# Fitting an antibody to the basic face of KhpA

One arginine stood out on the RNA-binding protein KhpA. It projected from a strand and met both chains of an antibody Fv, held between acidic and hydrophobic side chains.

The target: MAEADKEFVDNVVKAIVDHPDDVKTKRSVDEMGVLIELTVHAEDMGKIIGKEGRTAKSIRTLLRVLGAKNNARVNLKIVEPEGGREVKVEEKAEKEEKDTKNLEEGQATEVV

The starting antibody: VH: QITLKESGPTLVKPTQTLTLTCTFSGFSPSLSFPSDSWIRQPPGKALEWLASIYWDDDKDYNPSLKSRLTVTKDTSKNQVVLTMTNMDPVDTATYYCARGYGEILLYWGQGTLVTVSS VL: DIQMTQSPSSLSTSVGDRVTITCRASQDVGILVAWYQQKPGKAPKLLIYDAKKLFSGVASRFSGSGSGTDFTFTISSLQPEDVATYFCQQGFLAPFTFGQGTKLEIK

Co-folded model of the target and the binder:
């Protein structure tokens, strides 16, 4: 019961991503409700967010339905990888294999 | 304490695009799932939720208005912007911005009346 | 869209009286209902969230209850400063719809 929301996120996300062993969920409760923090491999961020954020939105919507069954507010927060927002990963990653004079450690995600 | 203020035109002609800016100032309480939302209220009528933008740039729009609405956020300016296309006299309303936790609207701006008429 | 229907539409009562306002959702929304107070010419102010939780700084005479489709907002002892319009809001599914409001006056 207290873990049904977390298990739902775990199961759905692990089914979608390429690196299921890197999927981590942290469940916490505060005065405003249940928060589930989802961490995935950096290469899987696009899969979890989806086109125009639609995948993340769908998971969030299903969590609201699940929470309503248990009289709880359940929210999903996708944790940005550290340092990931600084780098425009999609632009840099594609160019590395041919332009080699300055190698970057690009990986990057976004900030709120 | 946080203060929100809506700014933009107060008179708009039909078919024009409305752009409203919400500017945040003061100290905001730390929220684990923050959101910024736009709500409107036609004179004497119920509140109508328009759109929300979340900390991770995810957005929700009122489905009946989705094709006309865009919400964006500029954290460097502490601003959230609503754009609403093809305005019509029925869109005359007071427009509010609010900071919240998900759909819960904790802190509201004073509102700005937008009149749509020829 | 989930419709929120408030009752009564308006209410006039005396200082010190108990005030009860109801809100009915057109479908099950769990506990995801908030109540707002709006004084004339001013923005709404959050009073209650998650059906019964009192928001910070809100007077204890305000309370809420309910789950599913039927929700109740109560002012235990009406004060002069409570003259306002009160709105419920469901937070279950977008669009997050509001009730039509209940105008509260003191006779």
């Amino acid at each position: 019961m207290a873990e049904a929301d977390k298990e739902f996120v775990d199961n759905v996300v692990k089914a979608i991503v390429d690196h299921p062993d890197d999927v981590k969920t942290k469940r916490s409760v505060d005065e405003m409700g249940v928060l589930i923090e989802l961490t995935v491999h950096a290469e899987d961020m696009g899969k979890i967010i989806g086109k125009e954020g639609r995948t993340a939105k769908s998971i969030r919507t299903l969590l609201r339905v699940l929470g309503a069954k248990n009289n709880a507010r359940v929210n999903l927060k996708i944790v940005e990888p550290e340092g990931g927002r600084e780098v425009k990963v999609e632009e840099k990653a594609e160019k590395e294999e041919k332009d080699t004079k300055n190698l970057e450690e690009g990986q990057a995600t976004e900030v709120v | 304490q946080i203060t929100l203020k809506e700014s933009g035109p107060t008179l708009v002609k039909p078919t024009q695009t409305l752009t409203l800016t919400c500017t945040f100032s003061g100290f905001s309480p730390s929220l684990s799932f923050p959101s910024d939302s736009w709500i409107r209220q036609p004179p004497g009528k119920a509140l109508e939720w328009l759109a929300s933008i979340y900390w991770d740039d995810d957005k929700d729009y009122n489905p009946s208005l989705k094709s006309r609405l865009t919400v964006t956020k500029d954290t460097s300016k502490n601003q959230v912007v609503l754009t609403m296309t093809n305005m019509d006299p029925v869109d005359t309303a007071t427009y509010y911005c609010a900071r919240g936790y998900g759909e819960i609207l904790l802190y509201w701006g004073q509102g700005t009346l937008v009149t749509v008429s020829s | 869209d989930i419709q929120m229907t408030q009752s009564p539409s308006s209410l006039s009562t005396s200082v010190g009286d108990r005030v009860t306002i109801t809100c009915r959702a057109s479908q099950d929304v769990g506990i995801l209902v908030a109540w707002y107070q709006q004084k004339p010419g001013k923005a709404p102010k959050l009073l209650i969230y998650d059906a019964k939780k009192l928001f910070s700084g809100v007077a204890s005479r305000f309370s809420g209850s309910g789950s599913g489709t039927d929700f109740t907002f109560t002012i235990s002892s009406l004060q002069p400063e409570d003259v306002a319009t009160y709105f419920c809001q469901q937070g279950f599914l977008a669009p997050f719809t509001f009730g039509q409001g209940t105008k509260l006056e003191i006779k």

That residue was Arg73. Nearby, a target helix presented Lys57, Arg60 and Arg64, followed by the nonpolar Val65 and Ala68. We will mark antibody residues HC or LC for heavy or light chain, numbered sequentially along each; unmarked residues belong to KhpA. Every structure, gain, loss and tie here was computed rather than measured.

## HC Ile104Gln + LC Phe92Ser

The first trial, HC Ile104Gln + LC Phe92Ser, ranked lower than the start. HC Ile104 had rested against Arg73, while LC Phe92 had covered Val65 and Ala68 and hydrogen-bonded to Arg64 through its backbone. Polar replacements plausibly gave up that packing, but the variant could not be placed reliably.

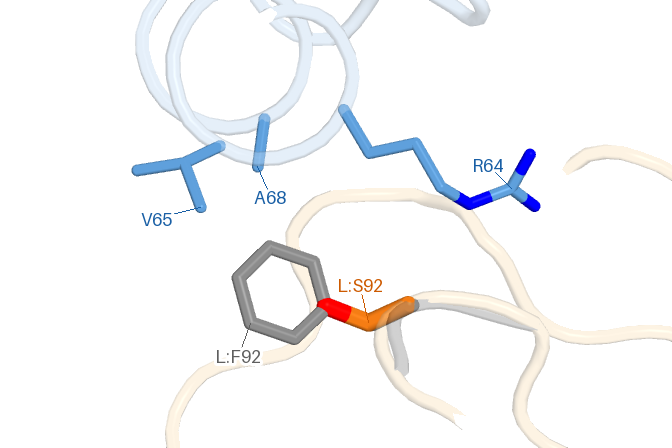
LC Phe92Ser laid onto the earlier pose, with the old side chain gray, the new one orange, and target Arg64, Val65 and Ala68 blue. The close-ups each come from a single predicted structure, whose polar contacts are dashed; only those that persist from model to model count as bonds in the text.

## HC Ser32Asn + LC Lys53Leu

Predicted affinity fell with HC Ser32Asn + LC Lys53Leu. The serine had hydrogen-bonded to Asp30, and the lysine to the backbone of Glu31. A leucine side chain cannot donate such a bond, and asparagine has a different reach from serine. Without a trustworthy pose, either explanation remained conjecture.

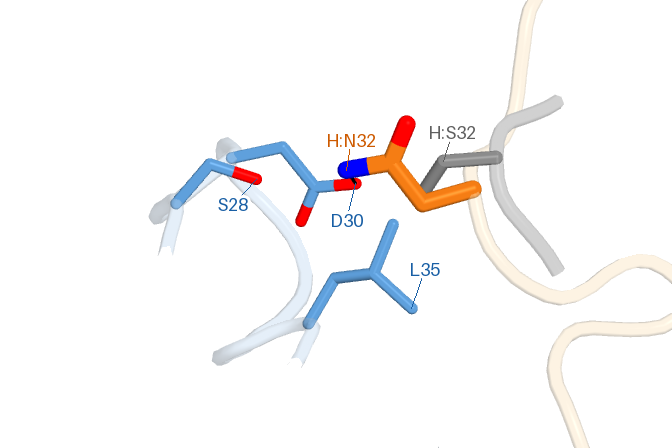
HC Ser32Asn beside target Ser28, Asp30 and Leu35.

## HC Asp58Glu + LC Tyr49Arg

HC Asp58Glu + LC Tyr49Arg was predicted to be tolerated. The glutamate kept a salt bridge to Arg60 but lost the one to Lys57, and the arginine reproduced tyrosine's contacts with Glu31 and Met32. Enough was apparently preserved for a tie, so the starting design stayed.

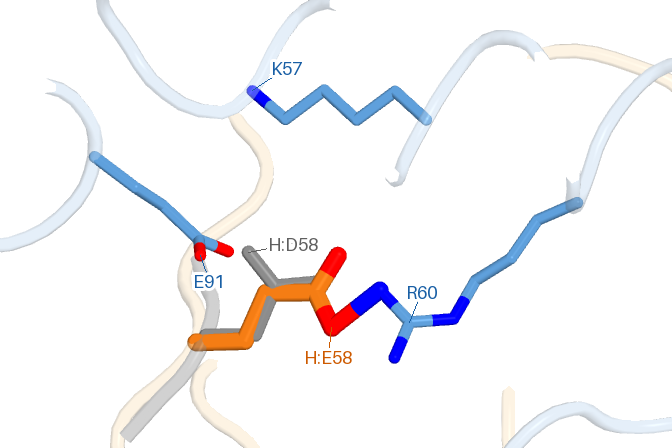
HC Asp58Glu near target Lys57 and Arg60, with the old binder laid onto the new pose.

## LC Ile31Met

With LC Ile31Met, the ranking hardly moved. Methionine reached Ala72 as well as Asn71, but the pose shifted and LC Phe92 lost its backbone hydrogen bond to Arg64. Gain and loss may have cancelled, and the substitution was not kept.

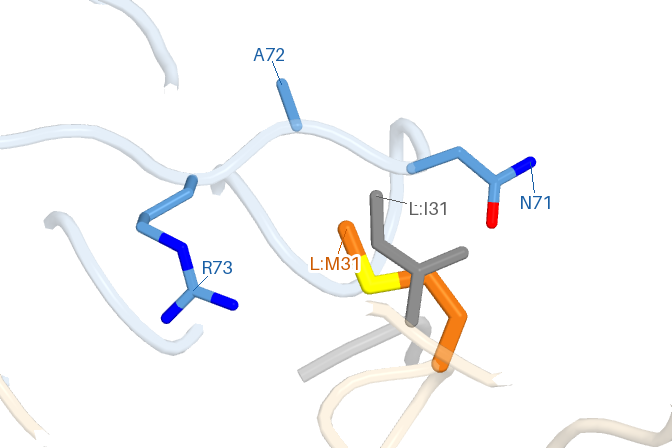
LC Ile31Met beside target Asn71, Ala72 and Arg73.

## LC Gly91Asp

LC Gly91Asp made the modelled interaction stronger. Glycine had offered a backbone hydrogen bond to Arg64; aspartate instead formed a salt bridge with Arg73. Arginine's broad guanidinium group can engage several partners, which may explain why another acid helped alongside HC Glu103 and LC Asp50. As the pose adjusted, LC Asp50 gained packing against Arg73 and HC Tyr101 lost it. This became the best design so far.

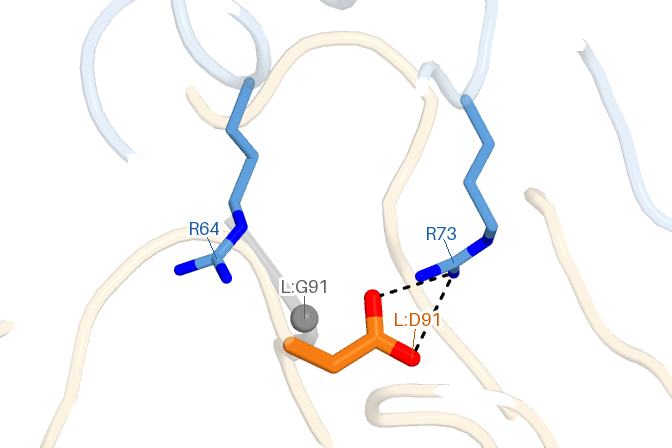
LC Gly91Asp with target Arg64 and Arg73.

## LC Asp50Glu

On that background, LC Asp50Glu ranked lower. Its salt bridge and packing with Arg73 survived, but the binder moved, separating HC Trp55 from Lys77 and breaking the hydrogen bond from LC Tyr49 to Glu31. One extra methylene seemed to preserve the local pairing at a cost elsewhere.

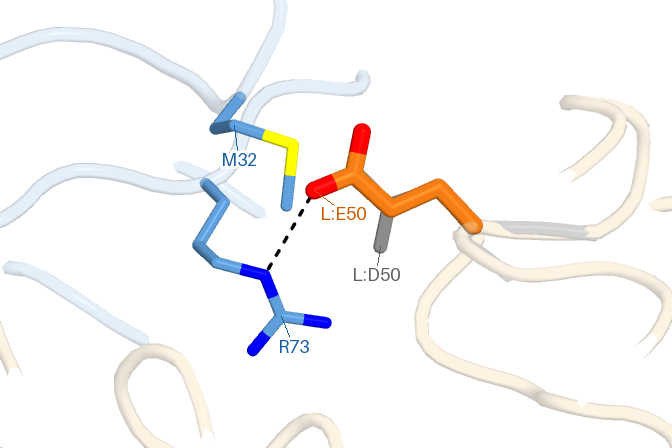
LC Asp50Glu near target Met32 and Arg73, with the old binder laid onto the new pose.

## LC Leu32Asp

LC Leu32Asp was predicted to be severely damaging. Leucine had lain against Arg64 and Arg73, and no dependable pose emerged without it. Why would an acid fail beside two arginines? Probably it removed nonpolar cover from their long side chains while crowding the acids already there.

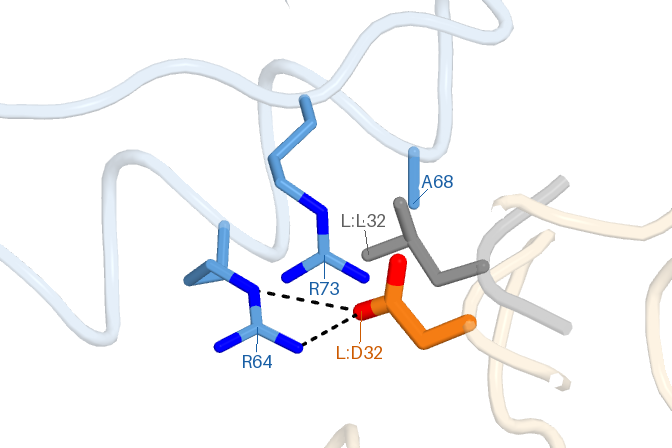
LC Leu32Asp among target Arg64, Ala68 and Arg73.

## LC Val29Met

Predicted affinity held about steady with LC Val29Met. Both side chains only grazed Ala68, so the extra length apparently found little to do. HC Asp58 gained packing against Lys57, but the best design so far stayed in place.

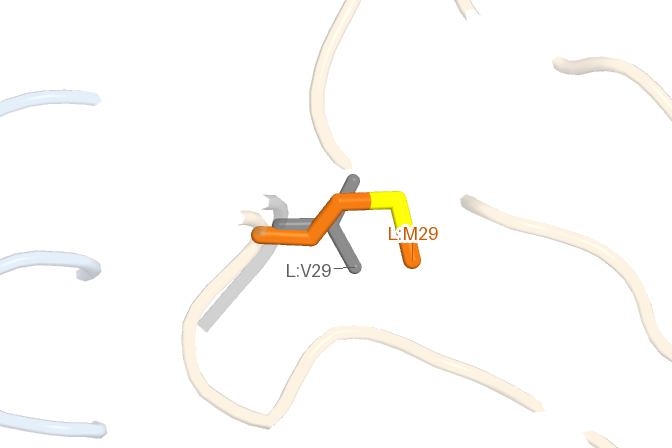
LC Val29Met, with the old binder laid onto the new pose and no target residue close enough to draw.

## HC Glu103Trp

The modelled interaction got weaker with HC Glu103Trp. Glutamate had formed salt bridges to both Arg64 and Arg73, linking helix and strand. Tryptophan merely leaned on Arg64, suggesting that bulk could not replace charge here.

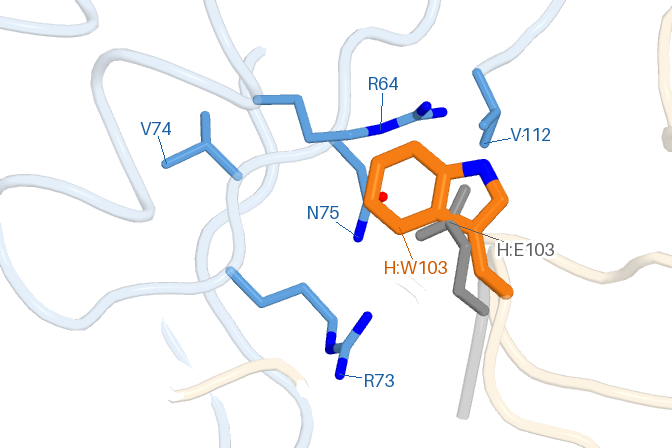
HC Glu103Trp with target Arg64, Arg73, Val74 and Asn75.

## HC Asp58Ile + LC Leu32Phe

Predicted affinity rose sharply with HC Asp58Ile + LC Leu32Phe. Isoleucine traded salt bridges to Lys57 and Arg60 for packing against Lys57. Phenylalanine kept both of leucine's arginine contacts and added Ala68, and in the shifted pose HC Lys66 paired with Glu52, though close to the like-charged Arg54.

Aromatic rings suit guanidinium groups, and lysine's hydrocarbon stem suits an aliphatic neighbour, so either substitution could have contributed. Both were carried forward.

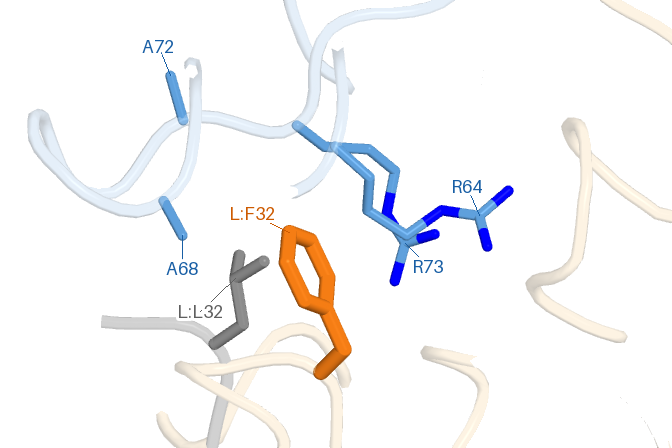
LC Leu32Phe among target Arg64, Ala68, Ala72 and Arg73.

## HC Ile58Asn + HC Arg99His

HC Ile58Asn + HC Arg99His ranked lower than the best design so far. Asparagine still touched Lys57, but HC Asp60 lost its packing there, HC Phe33 left Leu35, and the bridge from HC Lys66 to Glu52 broke. Neither residue at HC position 99 contacted the target steadily, although an indirect effect on its loop remained possible.

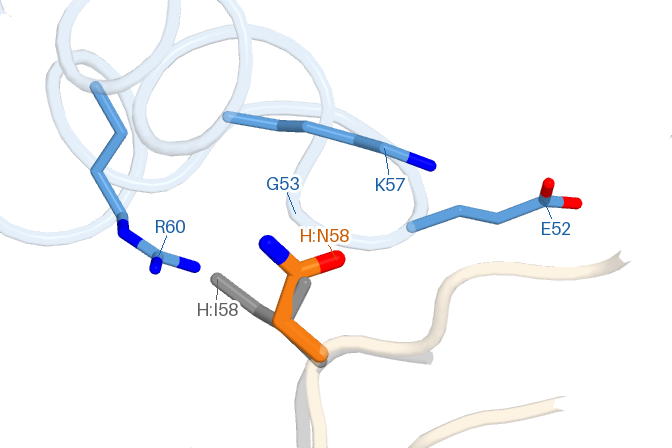
HC Ile58Asn near target Glu52, Lys57 and Arg60, with the old binder laid onto the new pose.

## HC Ile104Leu

HC Ile104Leu left the modelled interaction essentially unchanged. Both isomers lay against Arg73, so the branching of this nonpolar side chain seemed unimportant. Isoleucine stayed.

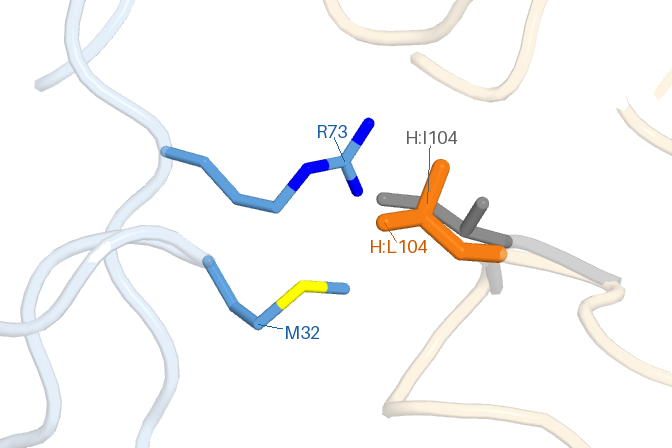
HC Ile104Leu beside target Met32 and Arg73.

## HC Trp55Ser

HC Trp55Ser was predicted to be advantageous. Tryptophan had packed against Lys77 and Val79, whereas serine scarcely reached Lys77; elsewhere, LC Ile31 picked up Ala72. These contacts did not readily explain the gain. Serine was carried forward.

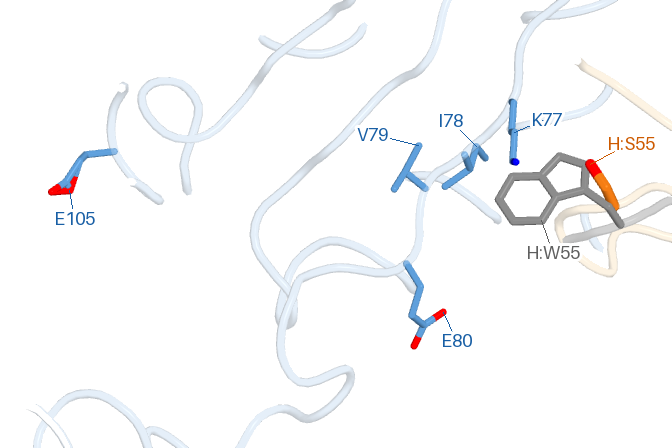
HC Trp55Ser beside target Lys77, Ile78 and Val79.

## HC Gly102Leu + LC Ile31Gln

With HC Gly102Leu + LC Ile31Gln, predicted affinity fell. Leucine packed against Asn75, which glycine had only brushed, but HC Phe33 lost that contact, HC Leu106 left Met32, and HC Glu103 lost its bridge to Arg73. Glutamine kept Asn71 but not Ala72. The leucine may have crowded its neighbours, though the trial did not separate the two substitutions.

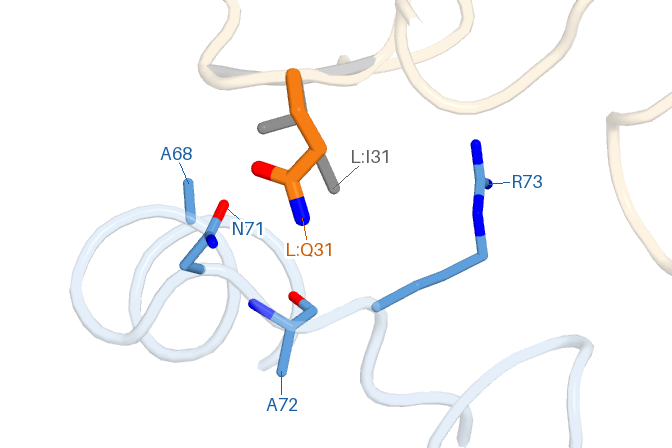
LC Ile31Gln near target Ala68, Asn71 and Ala72, with the old binder laid onto the new pose.

## HC Ile58Glu + HC Asp60Glu

HC Ile58Glu + HC Asp60Glu was predicted to be damaging. In the best design so far, isoleucine spanned Ala56, Lys57 and Arg60; its replacement engaged only Arg60, albeit with a salt bridge. HC Glu60 still touched Lys57 but no longer paired with its charge. The new bridge apparently did not repay those losses.

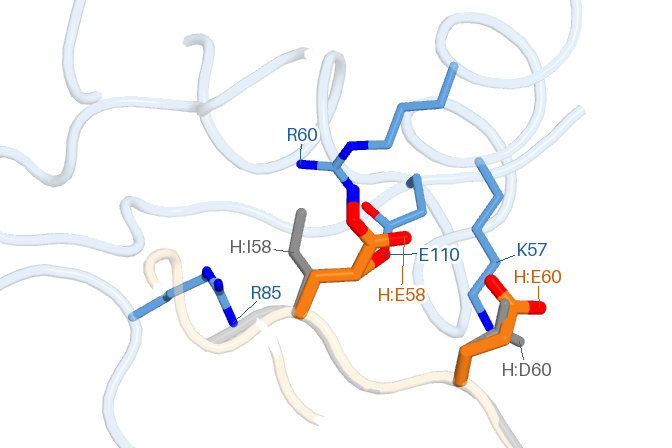
HC Ile58Glu + HC Asp60Glu near target Lys57 and Arg60, with the old binder laid onto the new pose.

## HC Gly102Ala + LC Gly30Leu

HC Gly102Ala + LC Gly30Leu ranked higher and was kept. Leucine covered Val65 and Ala68, where glycine had hardly reached the helix. Alanine only skimmed Arg73 and Asn75, while HC Tyr101 regained Arg73 and other contacts were exchanged. Covering the nonpolar patch was a plausible source of the gain, but neither substitution was tested alone.

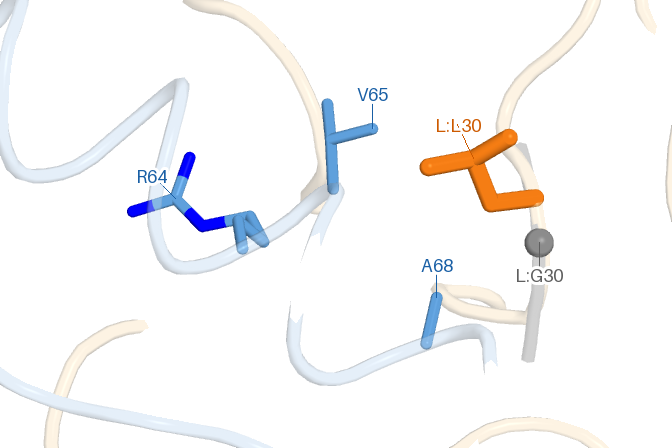
LC Gly30Leu beside target Arg64, Val65 and Ala68.

## What KhpA asked of a binder

The best design overall carried HC Trp55Ser + HC Asp58Ile + HC Gly102Ala + LC Gly30Leu + LC Leu32Phe + LC Gly91Asp. It ranked far higher than the start, with a confidently predicted interface.

Its sequence: VH: QITLKESGPTLVKPTQTLTLTCTFSGFSPSLSFPSDSWIRQPPGKALEWLASIYSDDIKDYNPSLKSRLTVTKDTSKNQVVLTMTNMDPVDTATYYCARGYAEILLYWGQGTLVTVSS VL: DIQMTQSPSSLSTSVGDRVTITCRASQDVLIFVAWYQQKPGKAPKLLIYDAKKLFSGVASRFSGSGSGTDFTFTISSLQPEDVATYFCQQDFLAPFTFGQGTKLEIK

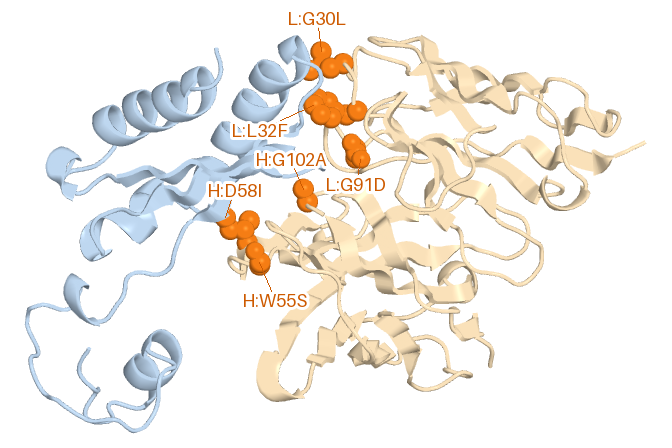
The final complex, with KhpA pale blue, the antibody pale orange, and side chains that differ from the start as orange spheres.

The predictions favored treating KhpA's basic residues as both charges and packing surfaces. Acids at HC Glu103, LC Asp50 and LC Asp91 paired with Arg73, the first also reaching Arg64, while LC Phe32 and an isoleucine or leucine at HC position 104 supplied nonpolar cover. Along the helix, HC Asp56 and HC Asp60 met Arg60 and Lys57, with HC Ile58 against both, and LC Leu30 and LC Phe92 covered the patch around Val65. Support for HC Ile58, LC Phe32 and LC Leu30 came from paired substitutions. HC Phe33 and HC Tyr101 lay against the strands but were never varied.

Small side chains were favored at HC position 55 and, less certainly, HC position 102. The changes to avoid, by these predictions, were an acid at LC position 32, a longer acid at LC position 50, a bulky aromatic in place of HC Glu103, and probably polar replacements for HC Ile58 or LC Phe92. The favored binder placed acids where they could reach a charge and kept hydrophobic side chains beside them.